Fitting a nanobody to the helical face of yfnB

The surface this nanobody covers on yfnB, a putative HAD-hydrolase from Lachnospiraceae, is made mostly of helices. A proline and a methionine form a nonpolar patch beside a short loop, and a neighboring helix presents a mixture of charged, polar and hydrophobic side chains.

Target sequence: MCQLYQTSLGEDCTPIHDALRVCSILHERGYKVSIITNGRSTTQHSRLSHSELTPMISDLFISEELGCQKPKKEFFDAVFSKLQISVSKALVIGDSLTSDIIGGIQYGIDTCWFNPNGSDNTMSQAPTYEIKQLSELLSIL

Starting nanobody: EVQLVESGGGLVQTGDSLRLSCAASGSTISFPLMAWFRQAPGKQRELVARVWRNGNIDYADFAKVRFTISRDTAKQTVYLQMSSLRPEDTAVYYCAVVASYRAYWGQGTQVTVSS

Folding the sequences together gives this model.
């Protein structure tokens, strides 16, 4: 059910530690966590293989392997074809307004903007949720 | 500090069964997740199966029918029962656990299935 996008998380040691705790608790609540990423296959597999998150991740969806990228509809079509869940049971979590959030909104998925620095939303559409720390997901979900 | 000891690998023939064991030790009593991964020569490491603290289990597609994961919480041990082994199951099998917000990996145990 739950989607975690990882690129901004690697820039702050605290978010990585917090990500493991949050993912563990969300799984106990019945959520599954997958990664969606724009990038090259070899790079993204290497990043996950070196990440502490590897044992907790259900699926890794990489734009190069899918042949399309966020925010395009085709990317999310491929993701939901694999996940076999309805859009209403998913949440896109990410820091990128132009790929994660707009992609989720346009596809009809609930969105959670991870905005630790308090940047302004420059889009006309608003995400379903906005958080500054991953632990806030525990209050939402 | 968590330490992992894997055992049960070896050389077997097509159709054989093997049971892998991974005993975890350290100060942590309950692990949110215990898992088995494998890595064949020239391939990326891939999930085989994992068991969560609440009892939920996830299997890779290739493992769903032939492999069974289980954990013994009292012994802090995770098992992988592998049946009907095939040459393509040849790989180094790695145990993984999550504890204290870190992932820990075993050294790996070789499973070789001859035709």
């Amino acid at each position: 059910m739950c989607q975690l996008y990882q690129t901004s998380l690697g820039e702050d040691c605290t978010p990585i530690h917090d990500a493991l705790r949050v993912c563990s608790i969300l799984h106990e609540r019945g959520y599954k966590v997958s990664i969606i990423t724009n990038g090259r296959s070899t790079t993204q597999h290497s990043r996950l293989s070196h990440s502490e998150l590897t044992p907790m991740i259900s699926d890794l969806f990489i734009s190069e392997e899918l042949g399309c990228q966020k925010p395009k509809k085709e990317f999310f079509d491929a993701v939901f074809s694999k996940l076999q869940i309805s859009v209403s049971k998913a949440l896109v979590i990410g820091d990128s307004l132009t790929s994660d959030i707009i992609g989720g909104i346009q596809y009809g998925i609930d969105t959670c903007w991870f905005n630790p620095n308090g940047s302004d939303n420059t889009m006309s559409q608003a995400p379903t949720y906005e958080i500054k720390q991953l632990s806030e997901l525990l209050s939402i979900l | 500090e968590v330490q992992l000891v894997e055992s049960g690998g070896g050389l077997v023939q097509t159709g054989d069964s093997l049971r892998l064991s991974c005993a975890a030790s350290g100060s942590t009593i309950s692990f949110p997740l215990m898992a088995w991964f494998r890595q064949a020569p020239g391939k990326q490491r891939e999930l085989v199966a994992r068991v969560w603290r609440n009892g939920n289990i996830d299997y890779a597609d290739f493992a769903k029918v032939r492999f069974t994961i289980s954990r013994d919480t009292a012994k802090q041990t995770v098992y992988l029962q592998m049946s009907s082994l095939r040459p393509e199951d040849t790989a180094v099998y790695y145990c993984a656990v999550v504890a204290s917000y870190r992932a820990y990996w075993g050294q790996g145990t070789q499973v070789t299935v001859s035709s």

Residues are numbered sequentially along each chain, with no antibody scheme. All structures here are computed, and every verdict on binding is a prediction from the modeled interface, not a measurement.

At the start, the binder's Leu33, Phe37, Val98 and Trp105 gather around target Pro55, while its Arg53 forms a salt bridge with target Glu28. Each step mutates the incumbent, the best design so far, and is judged against it.

The first step changes Arg50 to His in the binder's CDR2 loop, and is predicted to weaken binding. The arginine hydrogen-bonds to target Ser58 and to the backbone of target Pro55 and Ile57. Histidine is probably too short to do the same, and the variant has no reliable modeled position on the target. The starting design stays.

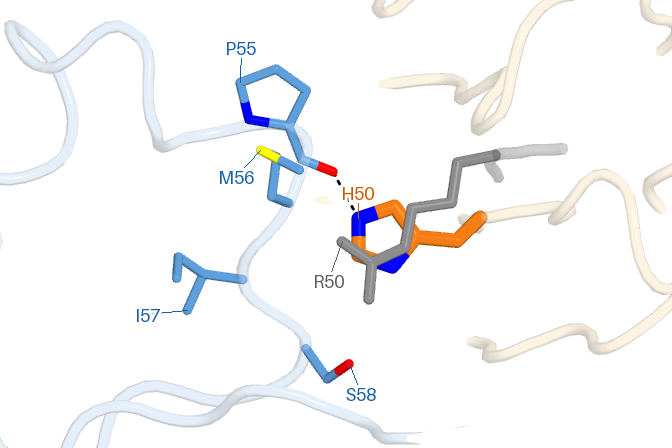
Arg50 to His, with the old side chain in gray, the new one in orange, and target Pro55, Met56, Ile57 and Ser58 in blue. Dashes in these pictures mark polar contacts in a single prediction; the text follows the consensus of the predictions, so the two can differ.

Next come Leu33 to Pro in CDR1, with Ser100 to Asn and Arg102 to Tyr in CDR3. Predicted binding weakens sharply, and the set is dropped. Leu33 has the firmest contacts of the three, resting on target Pro55 and Met56. Proline might remove that packing or distort the loop, but with three mutations and an uncertain pose, the cause stays open.

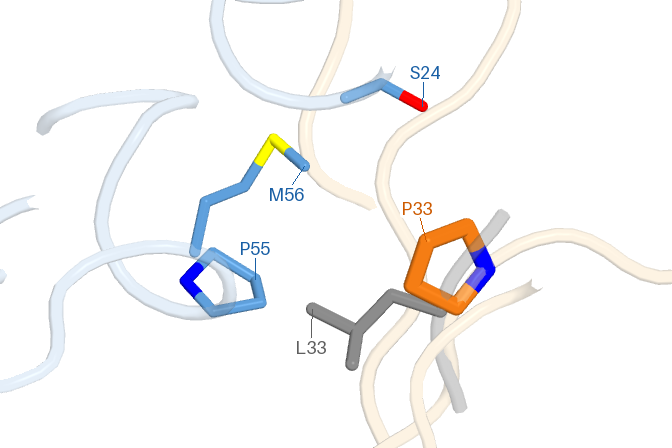
Leu33 to Pro, overlaid on the earlier design's pose, with target Ser24, Pro55 and Met56.

Arg102 to Tyr on its own is predicted to strengthen binding, and the variant becomes the incumbent. Either side chain only grazes target Leu20 and Glu52. Elsewhere, binder Tyr101 gains contact with target Asp18, and binder Asp58 loses a salt bridge to target Lys32. These shifts do not clearly explain the gain.

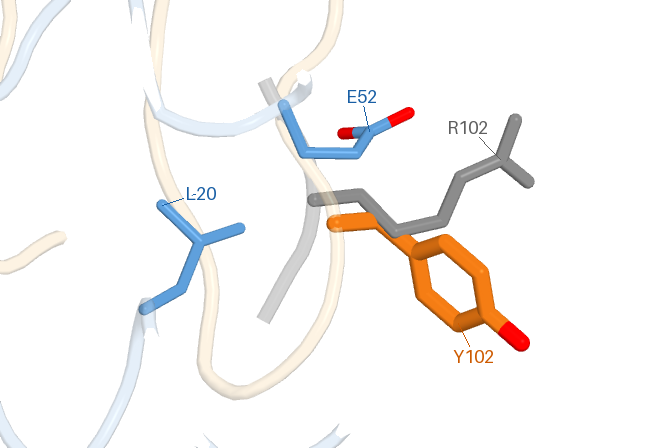
Arg102 to Tyr beside target Leu20 and Glu52.

Changing the neighboring Tyr101 to Trp weakens predicted binding, so tyrosine stays. It lies against target His17 and Asp18, whereas tryptophan lies against His17 and Arg21 and adds a hydrogen bond from its backbone to His17. Binder Tyr102 also meets that histidine. The larger ring finds contacts, so the reason for the loss is unclear.

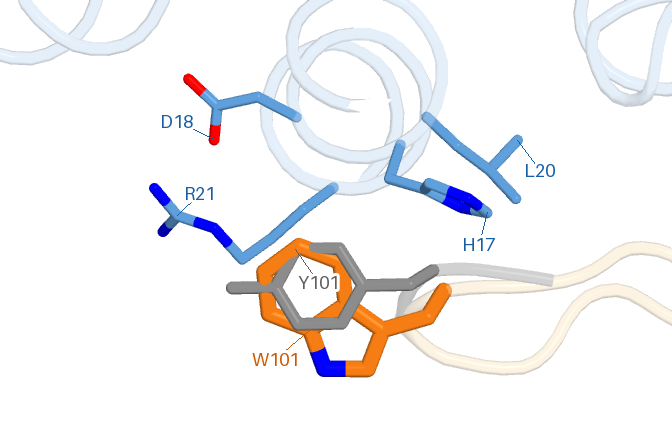
Tyr101 to Trp among target His17, Asp18, Leu20 and Arg21.

In CDR2, Trp52 to Leu is predicted to weaken binding greatly and is set aside. The tryptophan covers target His27 and Met56 and hydrogen-bonds to the histidine. Leucine is hydrophobic but has neither the broad ring nor its hydrogen-bond donor, which may be why the nanobody can no longer be placed with confidence.

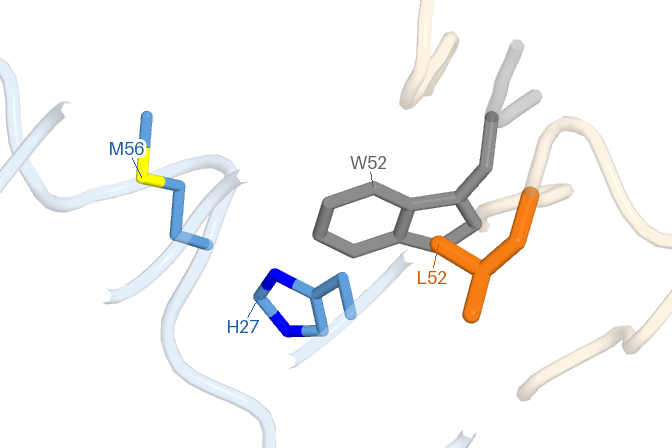
Trp52 to Leu next to target His27 and Met56.

Pairing Trp52 to Ser with Val98 to Ile in CDR3 also gives much weaker predicted binding, and neither is kept. No dependable pose emerges. Serine gives up the ring, while isoleucine adds bulk where valine fits against target Leu20, Pro55 and Met56. The previous step suggests that losing tryptophan could be enough, leaving isoleucine's effect unknown.

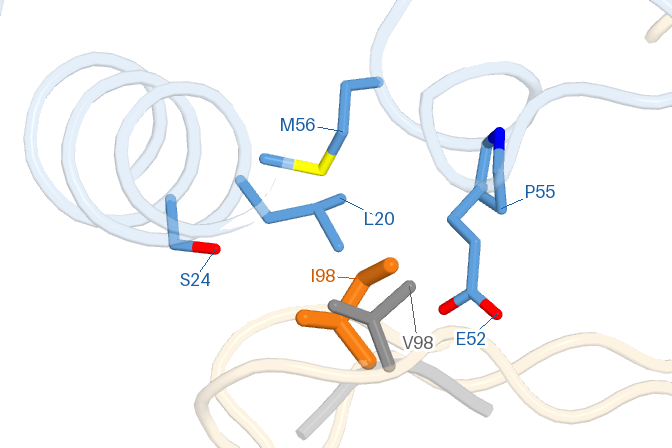
Val98 to Ile with target Leu20, Ser24, Glu52, Pro55 and Met56.

With Arg50 to Tyr, binding is expected to weaken severely, and the incumbent stands. The modeled complex is again uncertain. Tyrosine reaches farther than histidine, but one hydroxyl on a rigid ring seems a poor substitute for arginine's flexible array of donors facing the target backbone.

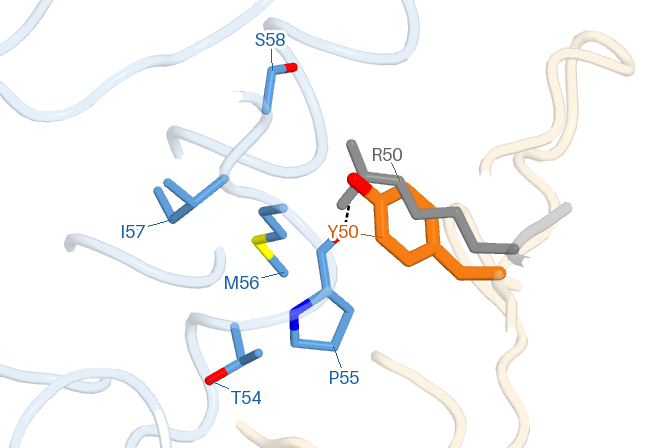
Arg50 to Tyr along the target stretch from Thr54 to Ser58.

A step within CDR3 combines Ala96 to Lys, Val98 to Ile and Tyr101 to Trp. It is predicted to weaken binding by a wide margin and is discarded, with no convincing pose. Ala96 sits at the edge of target Pro55, where a long, charged lysine could be hard to accommodate. Trp101 alone keeps a pose, so the other two mutations probably contribute, separately or together.

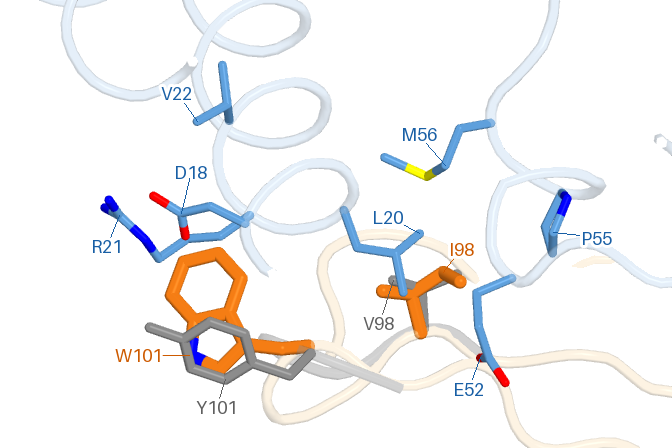
Tyr101 to Trp and Val98 to Ile, overlaid on the earlier design's pose, near target residues including Leu20, Arg21, Pro55 and Met56.

Ser100 to Asn, now alone, is predicted to weaken binding, and serine remains. In the incumbent, its backbone hydrogen-bonds to the backbone of target Arg21. Asparagine merely brushes target Leu20 and Arg21, perhaps because it shifts the loop. This variant differs from the second step's only in retaining Leu33, which points to proline as the reason that earlier pose is lost.

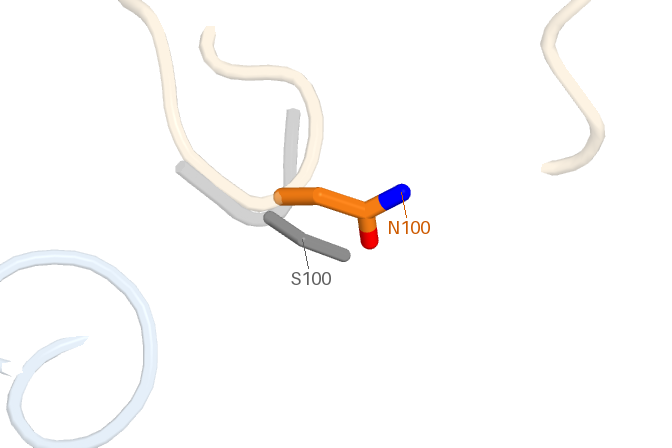
Ser100 to Asn, with no target residue close enough to draw.

Together, Pro32 to Glu in CDR1 and Asn56 to Asp in CDR2 strengthen predicted binding, and both carry forward. Glutamate rests on target Ser24 as proline does. Aspartate turns a glancing contact with target His27 into packing and a hydrogen bond, a natural pairing for a carboxylate and a histidine. That may explain the gain, though neither mutation is isolated. Meanwhile, binder Trp52 and Gln44 lose their hydrogen bonds to target His27 and His45 respectively, and binder Tyr101 trades target Asp18 for Arg21.

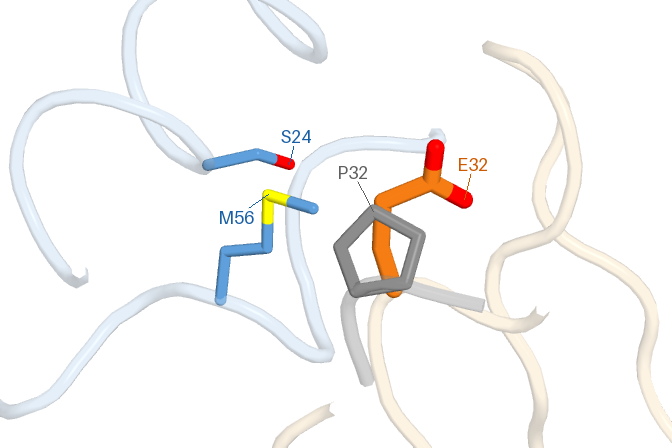
Pro32 to Glu beside target Ser24 and Met56.

Arg50 to Leu brings a large predicted weakening and is not adopted. Leucine's side chain cannot make any of arginine's hydrogen bonds to the target, and the binder's placement becomes unreliable. Histidine, tyrosine and leucine all fall short here, suggesting that both reach and hydrogen-bond donors matter.

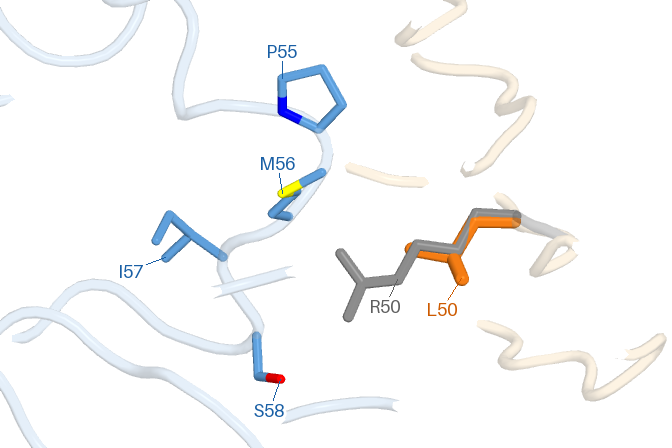
Arg50 to Leu, overlaid on the earlier design's pose, with target Pro55 through Ser58.

In CDR1, Phe31 to Ile is predicted to strengthen binding and joins the incumbent. Neither residue touches the target consistently, so the contacts offer no explanation. An indirect effect on loop shape is possible.

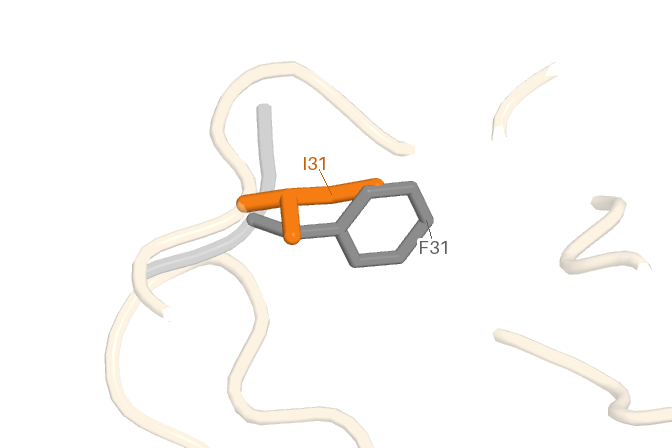
Phe31 to Ile, with no target residue near enough to show.

The next step makes Leu33 to Ile, Tyr101 to Asp and Tyr102 to Ile. Modeled binding is far weaker, and the incumbent holds. Ile33 preserves the contacts with target Pro55 and Met56. Tyr101 spans target Leu20, Arg21 and Ser24, while Asp101 touches Leu20 and hydrogen-bonds to the Arg21 backbone but sits near the like charge of target Asp18. Ile102 loses the tyrosine's contact with target His17 and only skims Leu20 and Glu52. Repulsion and lost packing may both contribute.

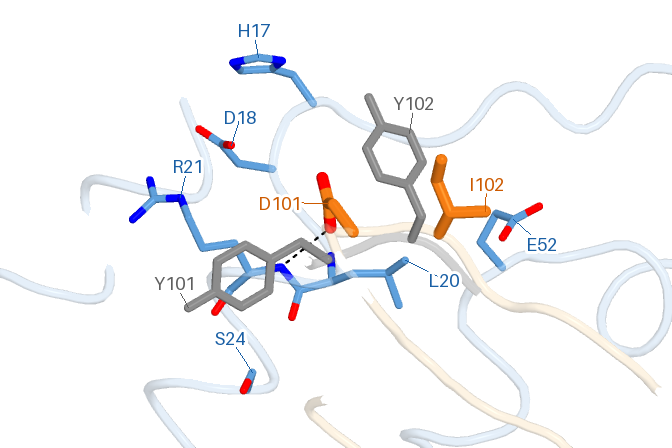
Tyr101 to Asp and Tyr102 to Ile with target His17, Asp18, Leu20, Arg21, Ser24 and Glu52.

Combining Glu32 to Gln, Tyr101 to Asp and Tyr102 to Arg is predicted to strengthen binding, and all three are kept. Gln32 hydrogen-bonds to target Ser24, where glutamate only makes packing contact. Asp101 now leans on target Arg21 with no apparent repulsion from Asp18, and binder Val98 gains contact with target Leu20. The restored Arg102 leaves target His17 and makes little contact, though its charge might offset the adjacent aspartate. Asp101 thus appears in both a loss and a gain, so its effect cannot be separated from its companions.

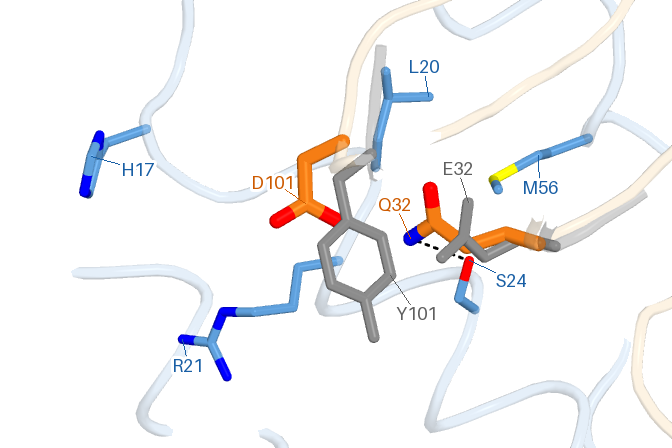
Tyr101 to Asp and Glu32 to Gln with target His17, Leu20, Arg21, Ser24 and Met56.

Ser30 to Asp, Gln32 to His and Asp101 to Tyr together weaken predicted binding and are left behind. Binder position 30, in CDR1, has no lasting target contact either way. His32 touches target Ser24 without glutamine's hydrogen bond. Tyr101 spreads across target Leu20, Arg21 and Ser24, but binder Val98 loses its contact with that leucine. The losses may outweigh the ring's wider coverage.

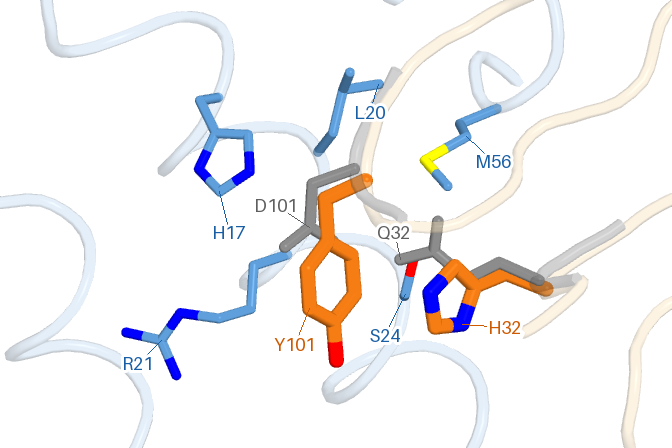
Asp101 to Tyr and Gln32 to His near target His17, Leu20, Arg21, Ser24 and Met56.

Asp56 to Asn with Asp101 to Tyr leaves predicted binding about the same, so the incumbent stays. Asn56 loses the hydrogen bond to target His27 and hardly reaches it, while Tyr101 extends beyond target Arg21 to His17, Leu20 and Ser24. The bond from binder Gln32 to target Ser24 disappears, as does the contact from binder Val98 to target Leu20. Gains and losses plausibly cancel.

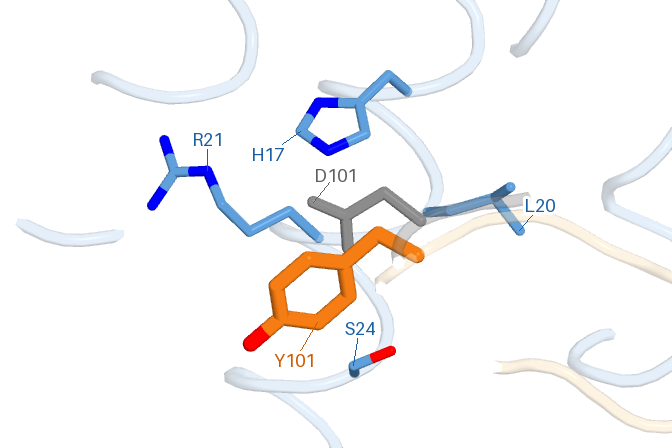
Asp101 to Tyr beside target His17, Leu20, Arg21 and Ser24.

Leu33 to Asp, Asn54 to Leu and Ala96 to Leu, one in each CDR, are predicted to weaken binding drastically, and none is retained. The variant has no trustworthy pose. Asn54 only grazes target His27 and Glu28, as Ala96 does target Pro55. Putting a charge where Leu33 meets the target's nonpolar Pro55 and Met56 is a likely cause, although the two new leucines could also crowd the interface.

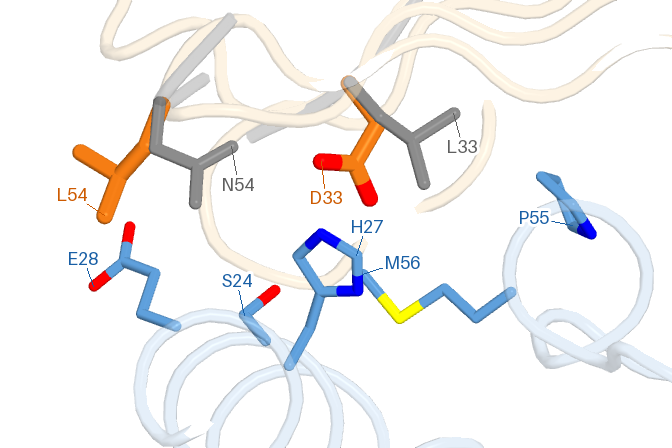
Leu33 to Asp and Asn54 to Leu, overlaid on the earlier design's pose, with target Ser24, His27, Glu28, Pro55 and Met56.

The best design overall differs from the start by Phe31 to Ile, Pro32 to Gln, Asn56 to Asp and Tyr101 to Asp, with position 102 back at arginine. It is predicted to bind far more strongly than the starting nanobody, and its interface is modeled with confidence.

Final nanobody: EVQLVESGGGLVQTGDSLRLSCAASGSTISIQLMAWFRQAPGKQRELVARVWRNGDIDYADFAKVRFTISRDTAKQTVYLQMSSLRPEDTAVYYCAVVASDRAYWGQGTQVTVSS

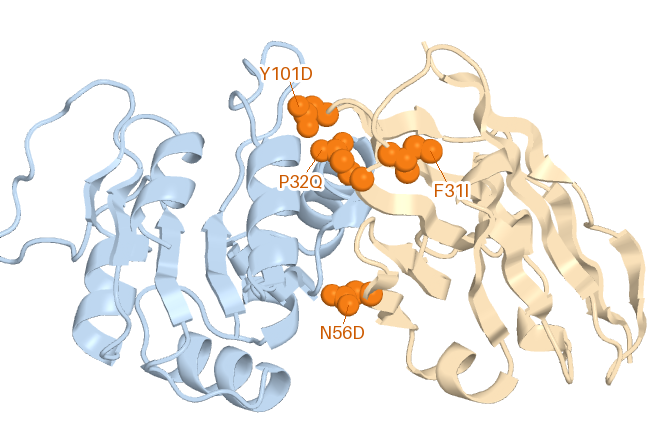
The whole final complex, with the target in pale blue, the binder in pale orange and side chains that differ from the start as orange spheres.

Against this target, the predictions favor a hydrophobic cover for the patch around Pro55 and Met56, supplied by binder Leu33 and Val98 and the framework aromatics Phe37 and Trp105. Beside it, they favor arginine at binder position 50, donating hydrogen bonds to the target backbone, and tryptophan at 52, lying across target His27 and Met56. No tested replacement matches either one.

Around that core, the favored design uses polar partners: binder Gln32 for target Ser24, binder Asp56 for target His27, and the unchanged binder Arg53 for target Glu28. The first two arrive with other mutations, so their individual value is less certain. Isoleucine is preferred to phenylalanine at binder position 31 for no visible reason, and position 101 can hold aspartate or tyrosine depending on the rest of the design.

The predictions argue against replacing the binder's Arg50 or Trp52, and against proline at 33, asparagine at 100 or tryptophan at 101. More tentatively, they discourage placing charges against the nonpolar patch or letting an acidic side chain settle near target Asp18.